Engineer: The target is a DUF86 domain-containing protein from Sphingobium: MSEWDRDRDLLELIIELIGHVQRRVPKLTAADFLVDKDEIDLTAFRLLHIGEATNKLSPEFKARYPAMPWADIYRMRNIISHDYFGLDPHIVWQTAMHGMEELLVICRAELNSLN

The starting antibody Fv, numbered sequentially along each chain, is: VH: EVQLQESGPSLVKPSQTLSLTCSVTGDSVSSGIWSWIRKFPGNKLEYMGYILSANFINYHPSLKSRISITRDTSKNQYYLQLNSVTTEDTATYYCARGLLSYWGQGTSVTVSS VL: DIVLTQSPATLSVTPGDSVSLSCRASQSVSWDLHWYQQKSHESPRLLIKYVDVRMSGIPSRFSGSGSGTDFTLSINSVETEDFGMYFCQQFYNTPWTFGGGTKLEIK

A model of the two together, with the target as the first chain:
Amino acid sequence: MSEWDRDRDLLELIIELIGHVQRRVPKLTAADFLVDKDEIDLTAFRLLHIGEATNKLSPEFKARYPAMPWADIYRMRNIISHDYFGLDPHIVWQTAMHGMEELLVICRAELNSLN
Amino acid sequence: EVQLQESGPSLVKPSQTLSLTCSVTGDSVSSGIWSWIRKFPGNKLEYMGYILSANFINYHPSLKSRISITRDTSKNQYYLQLNSVTTEDTATYYCARGLLSYWGQGTSVTVSS
Amino acid sequence: DIVLTQSPATLSVTPGDSVSLSCRASQSVSWDLHWYQQKSHESPRLLIKYVDVRMSGIPSRFSGSGSGTDFTLSINSVETEDFGMYFCQQFYNTPWTFGGGTKLEIK
Repeated sequence: MSEWDRDRDLLELIIELIGHVQRRVPKLTAADFLVDKDEIDLTAFRLLHIGEATNKLSPEFKARYPAMPWADIYRMRNIISHDYFGLDPHIVWQTAMHGMEELLVICRAELNSLN
Repeated sequence: EVQLQESGPSLVKPSQTLSLTCSVTGDSVSSGIWSWIRKFPGNKLEYMGYILSANFINYHPSLKSRISITRDTSKNQYYLQLNSVTTEDTATYYCARGLLSYWGQGTSVTVSS
Repeated sequence: DIVLTQSPATLSVTPGDSVSLSCRASQSVSWDLHWYQQKSHESPRLLIKYVDVRMSGIPSRFSGSGSGTDFTLSINSVETEDFGMYFCQQFYNTPWTFGGGTKLEIK
């Protein structure tokens, strides 16, 4: 699988997962989300895999967007993967509600250029 | 809460440059998606372009030769410059943040001699 | 460019009626579709994002549905404050485009 084929698959996955988060989580109130262990776990799982797929994007891809907070995205993935039991639900909520618009736009633009 | 406010001239002569400022509070223009949209007489909306936090800019193809979107992070402002205006550029101009979740109040611009 | 066709152009109703506003895309826009309301002398207001996610503060009588190319904004029991323009908008591909609008007016 070529590097650009891998990026295409990763972009599709990132967009799909963002869609699942963005179309589910905002239908809840913060109060309901913060006490719902199942919603917290589902959202954290989706955020983890967004971070994972984003981290696997090629260096050439990431170099086109140097102001993107690639390190922060990787840190969130690491926190969820390695420190899940200490994970603050407020951080999960905030990331789901406010943290993915730039990534979505970039992924859409890049995927459309590959097609 | 993010708030956006457009400012600039309400009247511009044909062939001149239209320059508008969007002043932002409650968020930093250094990150996020910052857009310009206009509404023509007759209630037609046109997305003009955006600037991303990565200094990546997208312009509507019909405007590409005469539009510029820039930002000043120290003033927390971003700008629209539209060159060589005609009466067809008469519109209400809006700035917006994100995927158009937050809009300014709009500023009416007339292009007339 | 992705063309969004809204129908009807004008919808005349009596308060209390339930209505559906159509937005049809010239190609699939997946779930990248928003709905806006614009009342006279106001800025557009985001009502529904991502097809069916109602924004905070938007009354429950508003709902969105659809996928791909065919989308609907539904208003159950229209109130007098709901009259105005309604626009759909896609950001699946650049240039991002708006529909031509549906004017909701009192009969």

Analyst: All the structures and binding effects here come from computation rather than measurement.

Engineer: The first trial is VH L99S + VL D52Q. VH L99 rests against target E101, and VL D52 forms salt bridges with target R23 and K27. What is the predicted effect on binding?

Analyst: Decline, and a large one. The variant has no reliable bound structure, so its contacts are unknown. Glutamine gives up the negative charge and serine offers less packing surface, and either could matter. The starting Fv remains the working design.

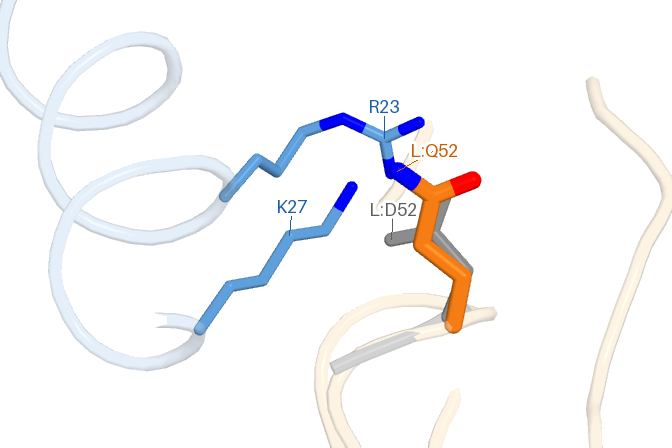
VL D52Q is shown near target R23 and K27, with the old side chain gray, the new one orange and target residues blue. Throughout, dashed lines are the polar contacts of just the one model drawn; the text follows the consensus of the predictions, so the two can differ.

Engineer: VL D52W + VL N93Y replaces that same aspartate, plus an asparagine that lies against target N112 and hydrogen-bonds to it. Is this predicted to bind more tightly than the working design?

Analyst: No, predicted binding is far weaker, so both swaps are dropped. Where this variant sits is uncertain. Lost salt bridges are again a plausible cost, as is fitting large rings into polar sites.

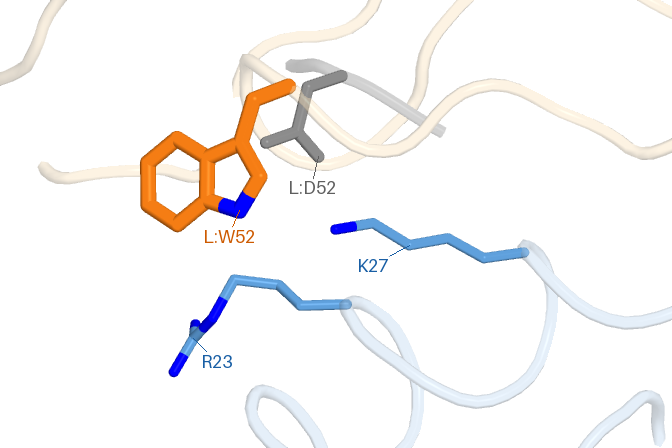
VL D52W is shown beside target R23 and K27.

Engineer: Next is VL Y92E + VL W96M. VL Y92 leans on target R108 and has a backbone hydrogen bond to target N112, while VL W96 covers target V105. Should I prioritize this variant?

Analyst: No, set it aside; computed binding falls sharply. No dependable pose emerges. Glutamate could in principle pair with target R108, but any such benefit seems too small to make up for removing both aromatic rings.

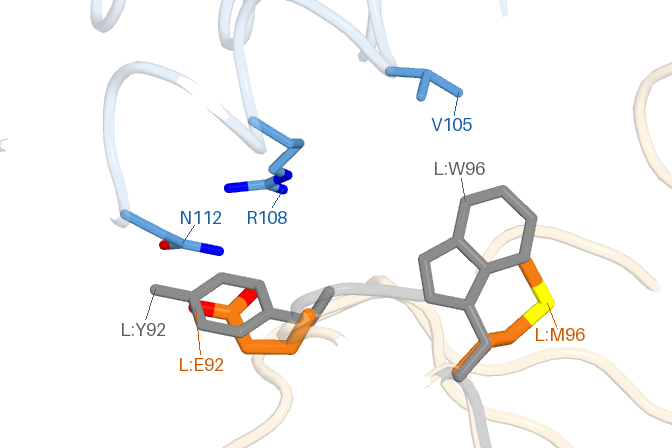
VL Y92E + VL W96M is laid onto the earlier design's pose, with target V105, R108 and N112.

Engineer: VH S53D + VL Y92G removes that tyrosine's side chain and replaces a serine whose backbone and hydroxyl both hydrogen-bond to target E102. True or false: it would outperform the working design.

Analyst: False; it is predicted to underperform badly, and neither swap stays. Without a trustworthy pose, I can only infer that aspartate may repel target E102, while glycine may sacrifice packing and loosen its loop.

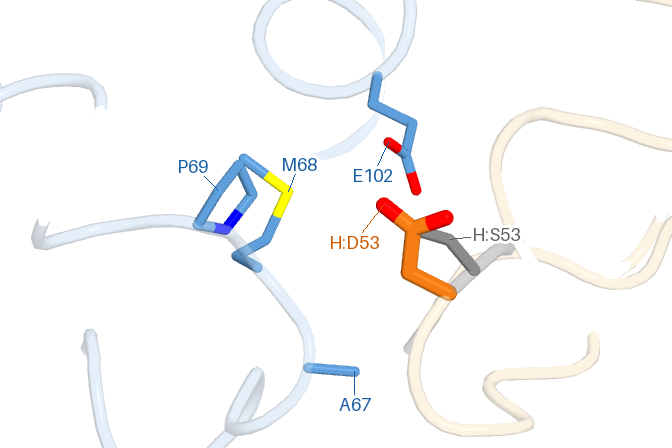
VH S53D is overlaid on the earlier design's pose, near target A67, M68, P69 and E102.

Engineer: In VL V51N + VL N93Q, the old valine only grazes target R23, and the old asparagine bonds to target N112. Is predicted binding up, down or flat?

Analyst: Far down in the prediction, so the working design stands. VL N51 makes no consistent contact, and VL Q93 only brushes target N112. VL W31 also loses its packing on target G19 and L104, and VL Y50 its backbone bond to target R23. The pair appears to unsettle the neighboring VL contacts.

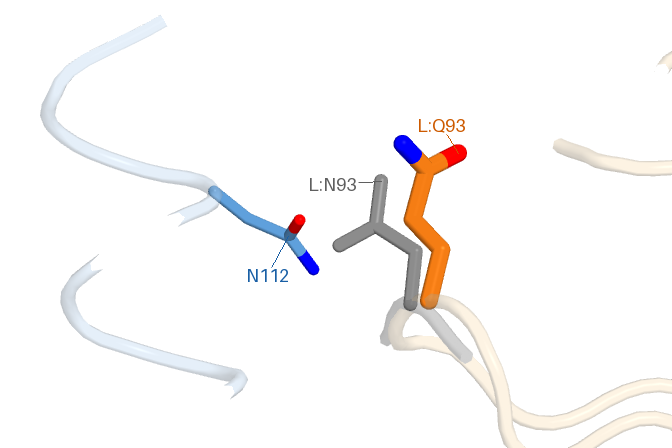
VL N93Q is shown with target N112.

Engineer: VH S101D changes a CDR-H3 serine that just reaches target E101. Would the Fv bind better or worse?

Analyst: Better, by prediction, and the swap joins the working design. VH D101 now sits close to target E101, a like charge. VH R97 loses its salt bridge to that glutamate, and VH L52 its packing on target V105, while VH G32 gains a backbone hydrogen bond to target E102. The loops may settle differently, but these contacts do not readily explain the gain.

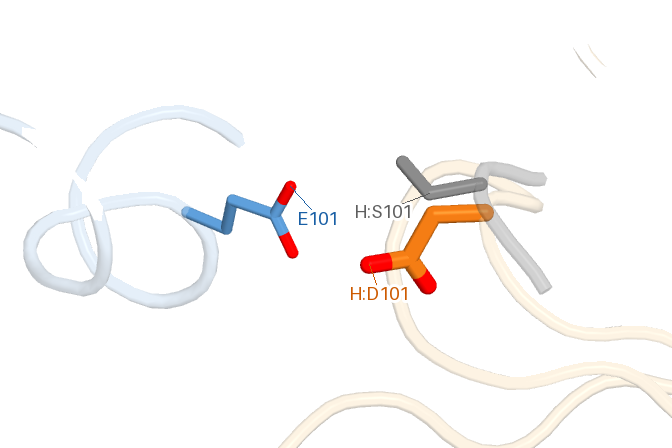
VH S101D is shown next to target E101.

Engineer: Now take VH N55G + VL D32F. VH N55 skims target R64 and P66, and VL D32 has a salt bridge with target R108. What is your prediction?

Analyst: Improvement in computed binding, and both swaps carry forward. VL F32 nestles against target I15, L104 and R108, and VH G55 lightly touches target A67. VL Y92 gains a backbone bond to target R108, though VL K49 loses its packing on target P26. A ring probably suits this patch because isoleucine, leucine and arginine's carbon stem offer a nonpolar surface. The glycine may also contribute, so neither swap gets sole credit.

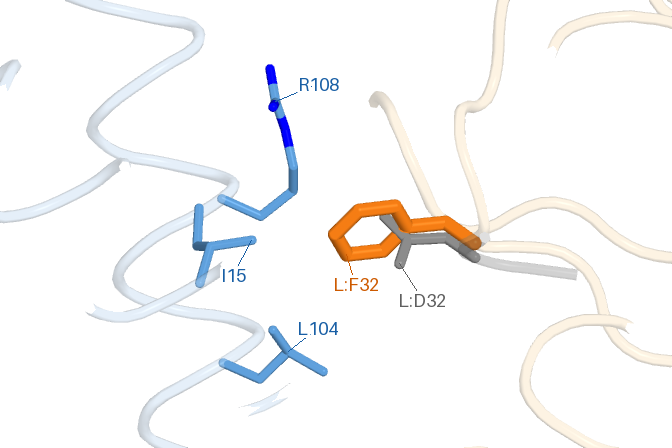
VL D32F is shown among target I15, L104 and R108.

Engineer: In VH L52V + VL Y92P, the leucine lies against target E102 and I106, and the tyrosine rests on target R108 with backbone bonds to target R108 and N112. Does the variant bind more tightly?

Analyst: No, modelled binding is weaker, and the pair is left behind. VH V52 hardly reaches the target. VL P92 meets target L104 and R108 but lacks the backbone bonds. Some contacts appear, including a hydrogen bond from VL T94 to target N112, yet VL W31 and Y50 come off target L104, and VL F32 off target R108. The lost packing may outweigh the additions.

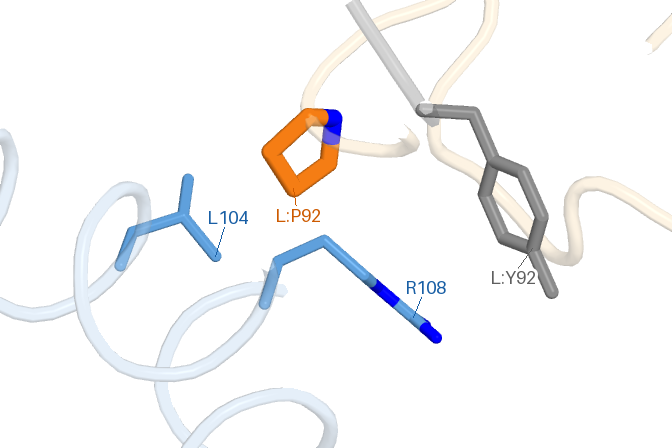
VL Y92P is shown with target L104 and R108.

Engineer: Consider VH A54P + VH D101E. The alanine contacts target Y65 and M68 and bonds through its backbone to target E102; the aspartate is near target E101. Is this one worth making first?

Analyst: There is no particular reason to; expected binding is about the same, and the working design holds. VH P54 only grazes target A67, VH S53 loses its bonds to target E102, and VH E101 still faces a like charge. The contacts leave unexplained why those losses cost so little.

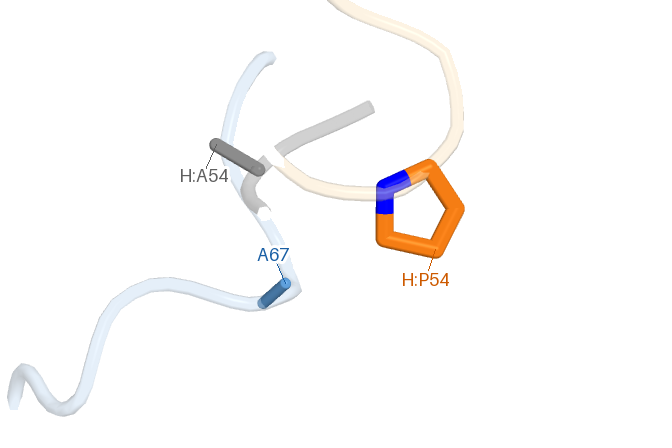
VH A54P is shown near target A67, with the old binder laid onto the new pose.

Engineer: VH Y50F + VH F56W alters rings that sit on target V105 and Y65, respectively. True or false: this beats the working design.

Analyst: False; they roughly tie in predicted binding, so neither swap is adopted. VH F50 still covers target V105, suggesting the hydroxyl is dispensable. VH W56 keeps target Y65 and extends to target V105 and A109, without evident benefit to the pair.

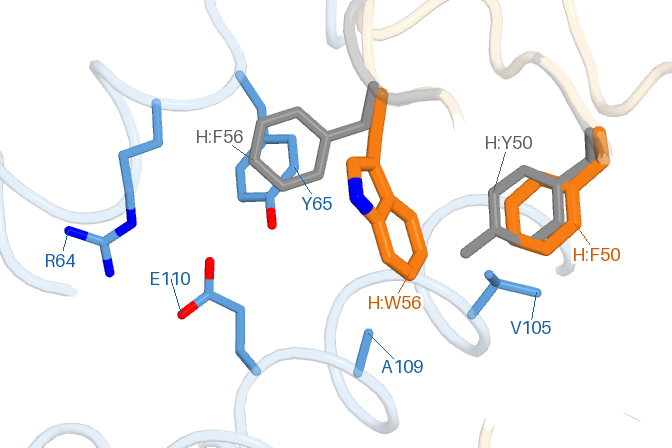
VH Y50F + VH F56W is shown with target Y65, V105 and A109.

Engineer: With VH I33P + VH S53H, the old isoleucine spans target E101, E102 and V105, and the serine hydrogen-bonds to target E102. Up, down or flat?

Analyst: Predicted binding goes down, and the pair is discarded. VH P33 makes only glancing contact with target E102 and V105. VH H53 lies against target E102 and keeps the backbone bond, but its side chain bonds to the backbone of target A67. Thinner packing at VH 33 is a plausible cause, though the histidine could share the blame.

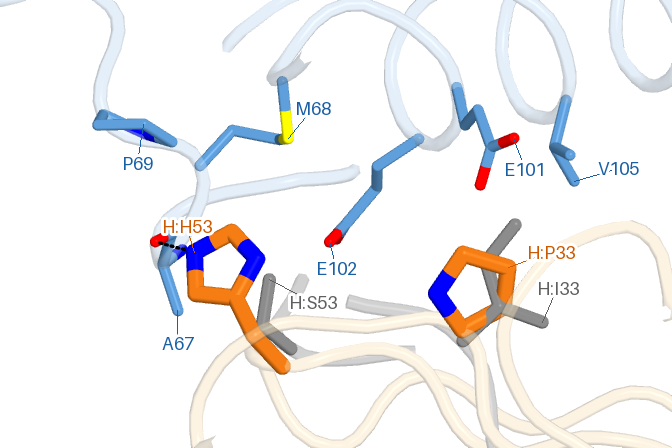
VH I33P + VH S53H is shown with target A67, E101, E102 and V105.

Engineer: VH L52Y + VL Y92S replaces the leucine on target E102 and I106 and the tyrosine at target R108 and N112. Would binding be better or worse?

Analyst: Much worse, according to the prediction, so nothing changes. The variant cannot be placed with confidence. Tyrosine may crowd the leucine's site, and serine may leave target R108 uncovered. Every variant at VL 92 so far fares worse, but each carries another swap too.

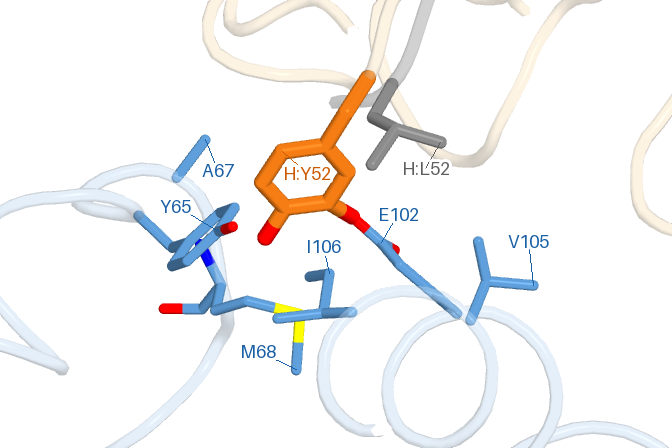
VH L52Y is shown among target Y65, M68, E102, V105 and I106.

Engineer: Next comes VH G32S + VL Y50R. The glycine's backbone bonds to target E102. The tyrosine lies across target Q22, R23 and L104, with a backbone bond to that arginine. A verdict on the effect?

Analyst: Decline, as modelled, so the working design stays. VH S32 loses the bond and only skims target E101 and E102. VL R50 keeps the contacts with target Q22 and R23 and adds a hydrogen bond to the glutamine, but leaves target L104. Losing that nonpolar contact and placing a positive charge beside target R23 could both hurt.

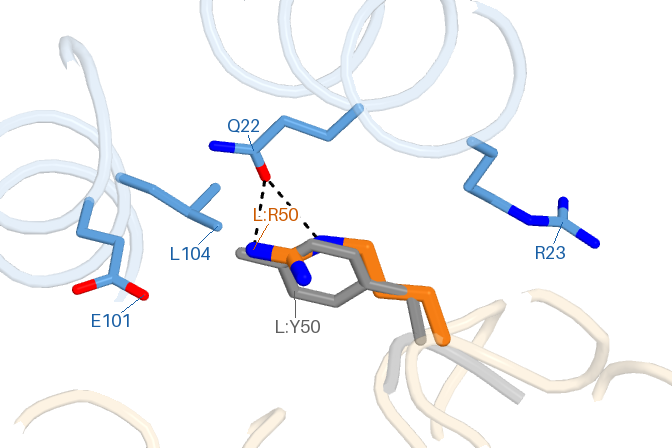
VL Y50R is shown with target Q22, R23, E101 and L104.

Engineer: In VH F56Y + VH L99D, the phenylalanine touches target Y65 and the leucine target E101. Is binding tighter than in the working design?

Analyst: No, it is predicted to be weaker, and neither swap is kept. VH Y56 stays on target Y65 and adds a hydrogen bond to the backbone of target A67. VH D99 trades packing for another negative charge near target E101. That seems the likelier liability, although the acid at VH 101 shows that a nearby like charge need not be harmful.

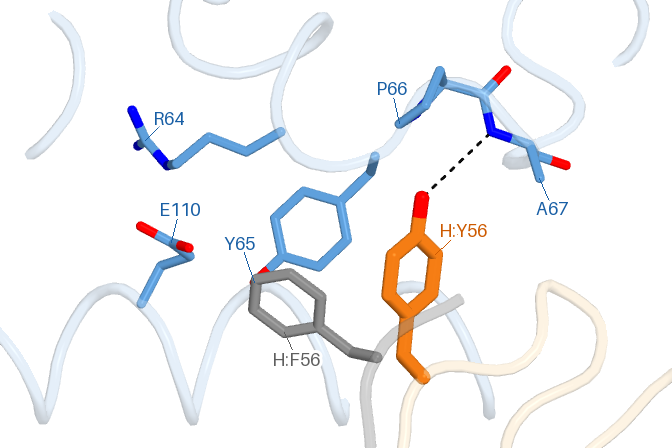
VH F56Y is shown beside target R64, Y65, P66 and A67.

Engineer: VH I33L alone changes the residue spanning target E101, E102 and V105. Should it get priority?

Analyst: Not particularly; computed binding is essentially unchanged, so isoleucine stays. VH L33 packs only against target V105. Alongside the proline variant, this suggests that covering the valine matters more here than touching the glutamates.

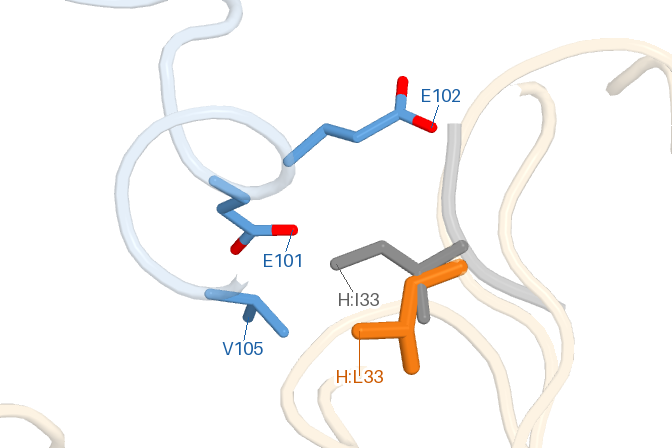
VH I33L is shown with target E101, E102 and V105.

Engineer: VH G32V replaces the glycine whose backbone bonds to target E102. True or false: it would outperform the working design.

Analyst: False; the prediction is about a tie, and glycine remains. VH V32 merely brushes target E102, so the bond appears expendable. That points toward VL Y50R in the earlier decline with VH G32S, without proving it.

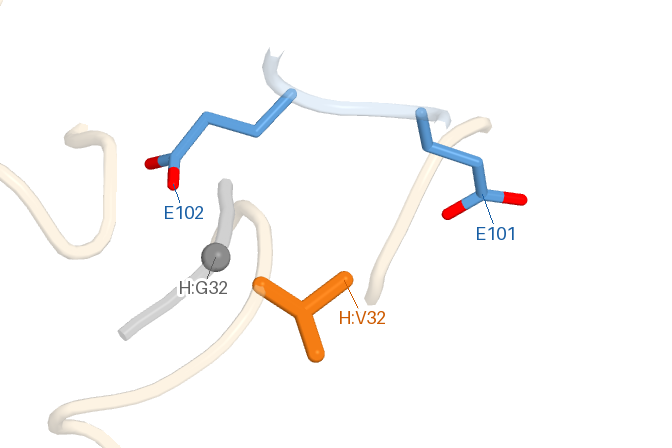
VH G32V is shown near target E101 and E102.

Engineer: Which design is best overall?

Analyst: The one carrying VH N55G + VH S101D + VL D32F. It is predicted to bind far better than the start, with a confidently modelled interface: VH: EVQLQESGPSLVKPSQTLSLTCSVTGDSVSSGIWSWIRKFPGNKLEYMGYILSAGFINYHPSLKSRISITRDTSKNQYYLQLNSVTTEDTATYYCARGLLDYWGQGTSVTVSS VL: DIVLTQSPATLSVTPGDSVSLSCRASQSVSWFLHWYQQKSHESPRLLIKYVDVRMSGIPSRFSGSGSGTDFTLSINSVETEDFGMYFCQQFYNTPWTFGGGTKLEIK

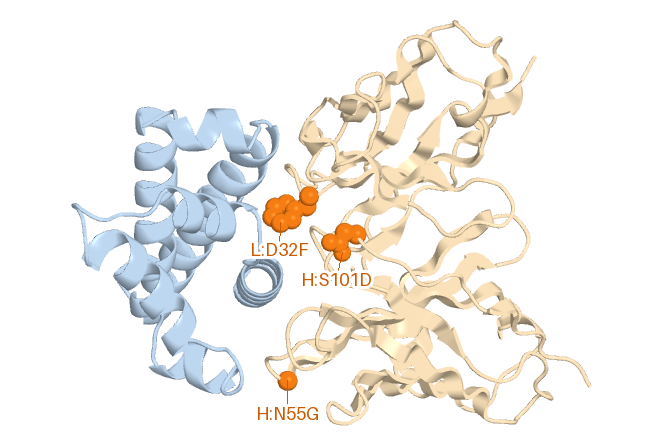
The final complex shows the target in pale blue and the binder in pale orange, with side chains that differ from the start as orange spheres.

Engineer: What does this target want from a binder?

Analyst: On the VL side, the predictions favor aromatic rings at 31, 32 and 50 around target L104, an acid at 52 facing target R23 and K27, tyrosine at 92 against target R108, and asparagine at 93 for target N112. Target V105 is covered by VL W96, an aromatic at VH 50, and isoleucine or leucine at VH 33.

Elsewhere in VH, they favor leucines at 52 and 99 against target I106 and E101, respectively, an aromatic at 56 on target Y65, and serine at 53 beside target E102. Aspartate at VH 101 is the only swap with an isolated predicted gain, while glycine at VH 55 is favored together with VL F32.

Much of this rests on paired swaps or on contacts alone. With that caution, the predictions argue against removing the charge at VL 52, stripping the VL rings, enlarging VL 93, resizing VH 52, putting proline at VH 33, or making VH 99 small and polar. They also give little reason to trade nonpolar packing for an extra hydrogen bond.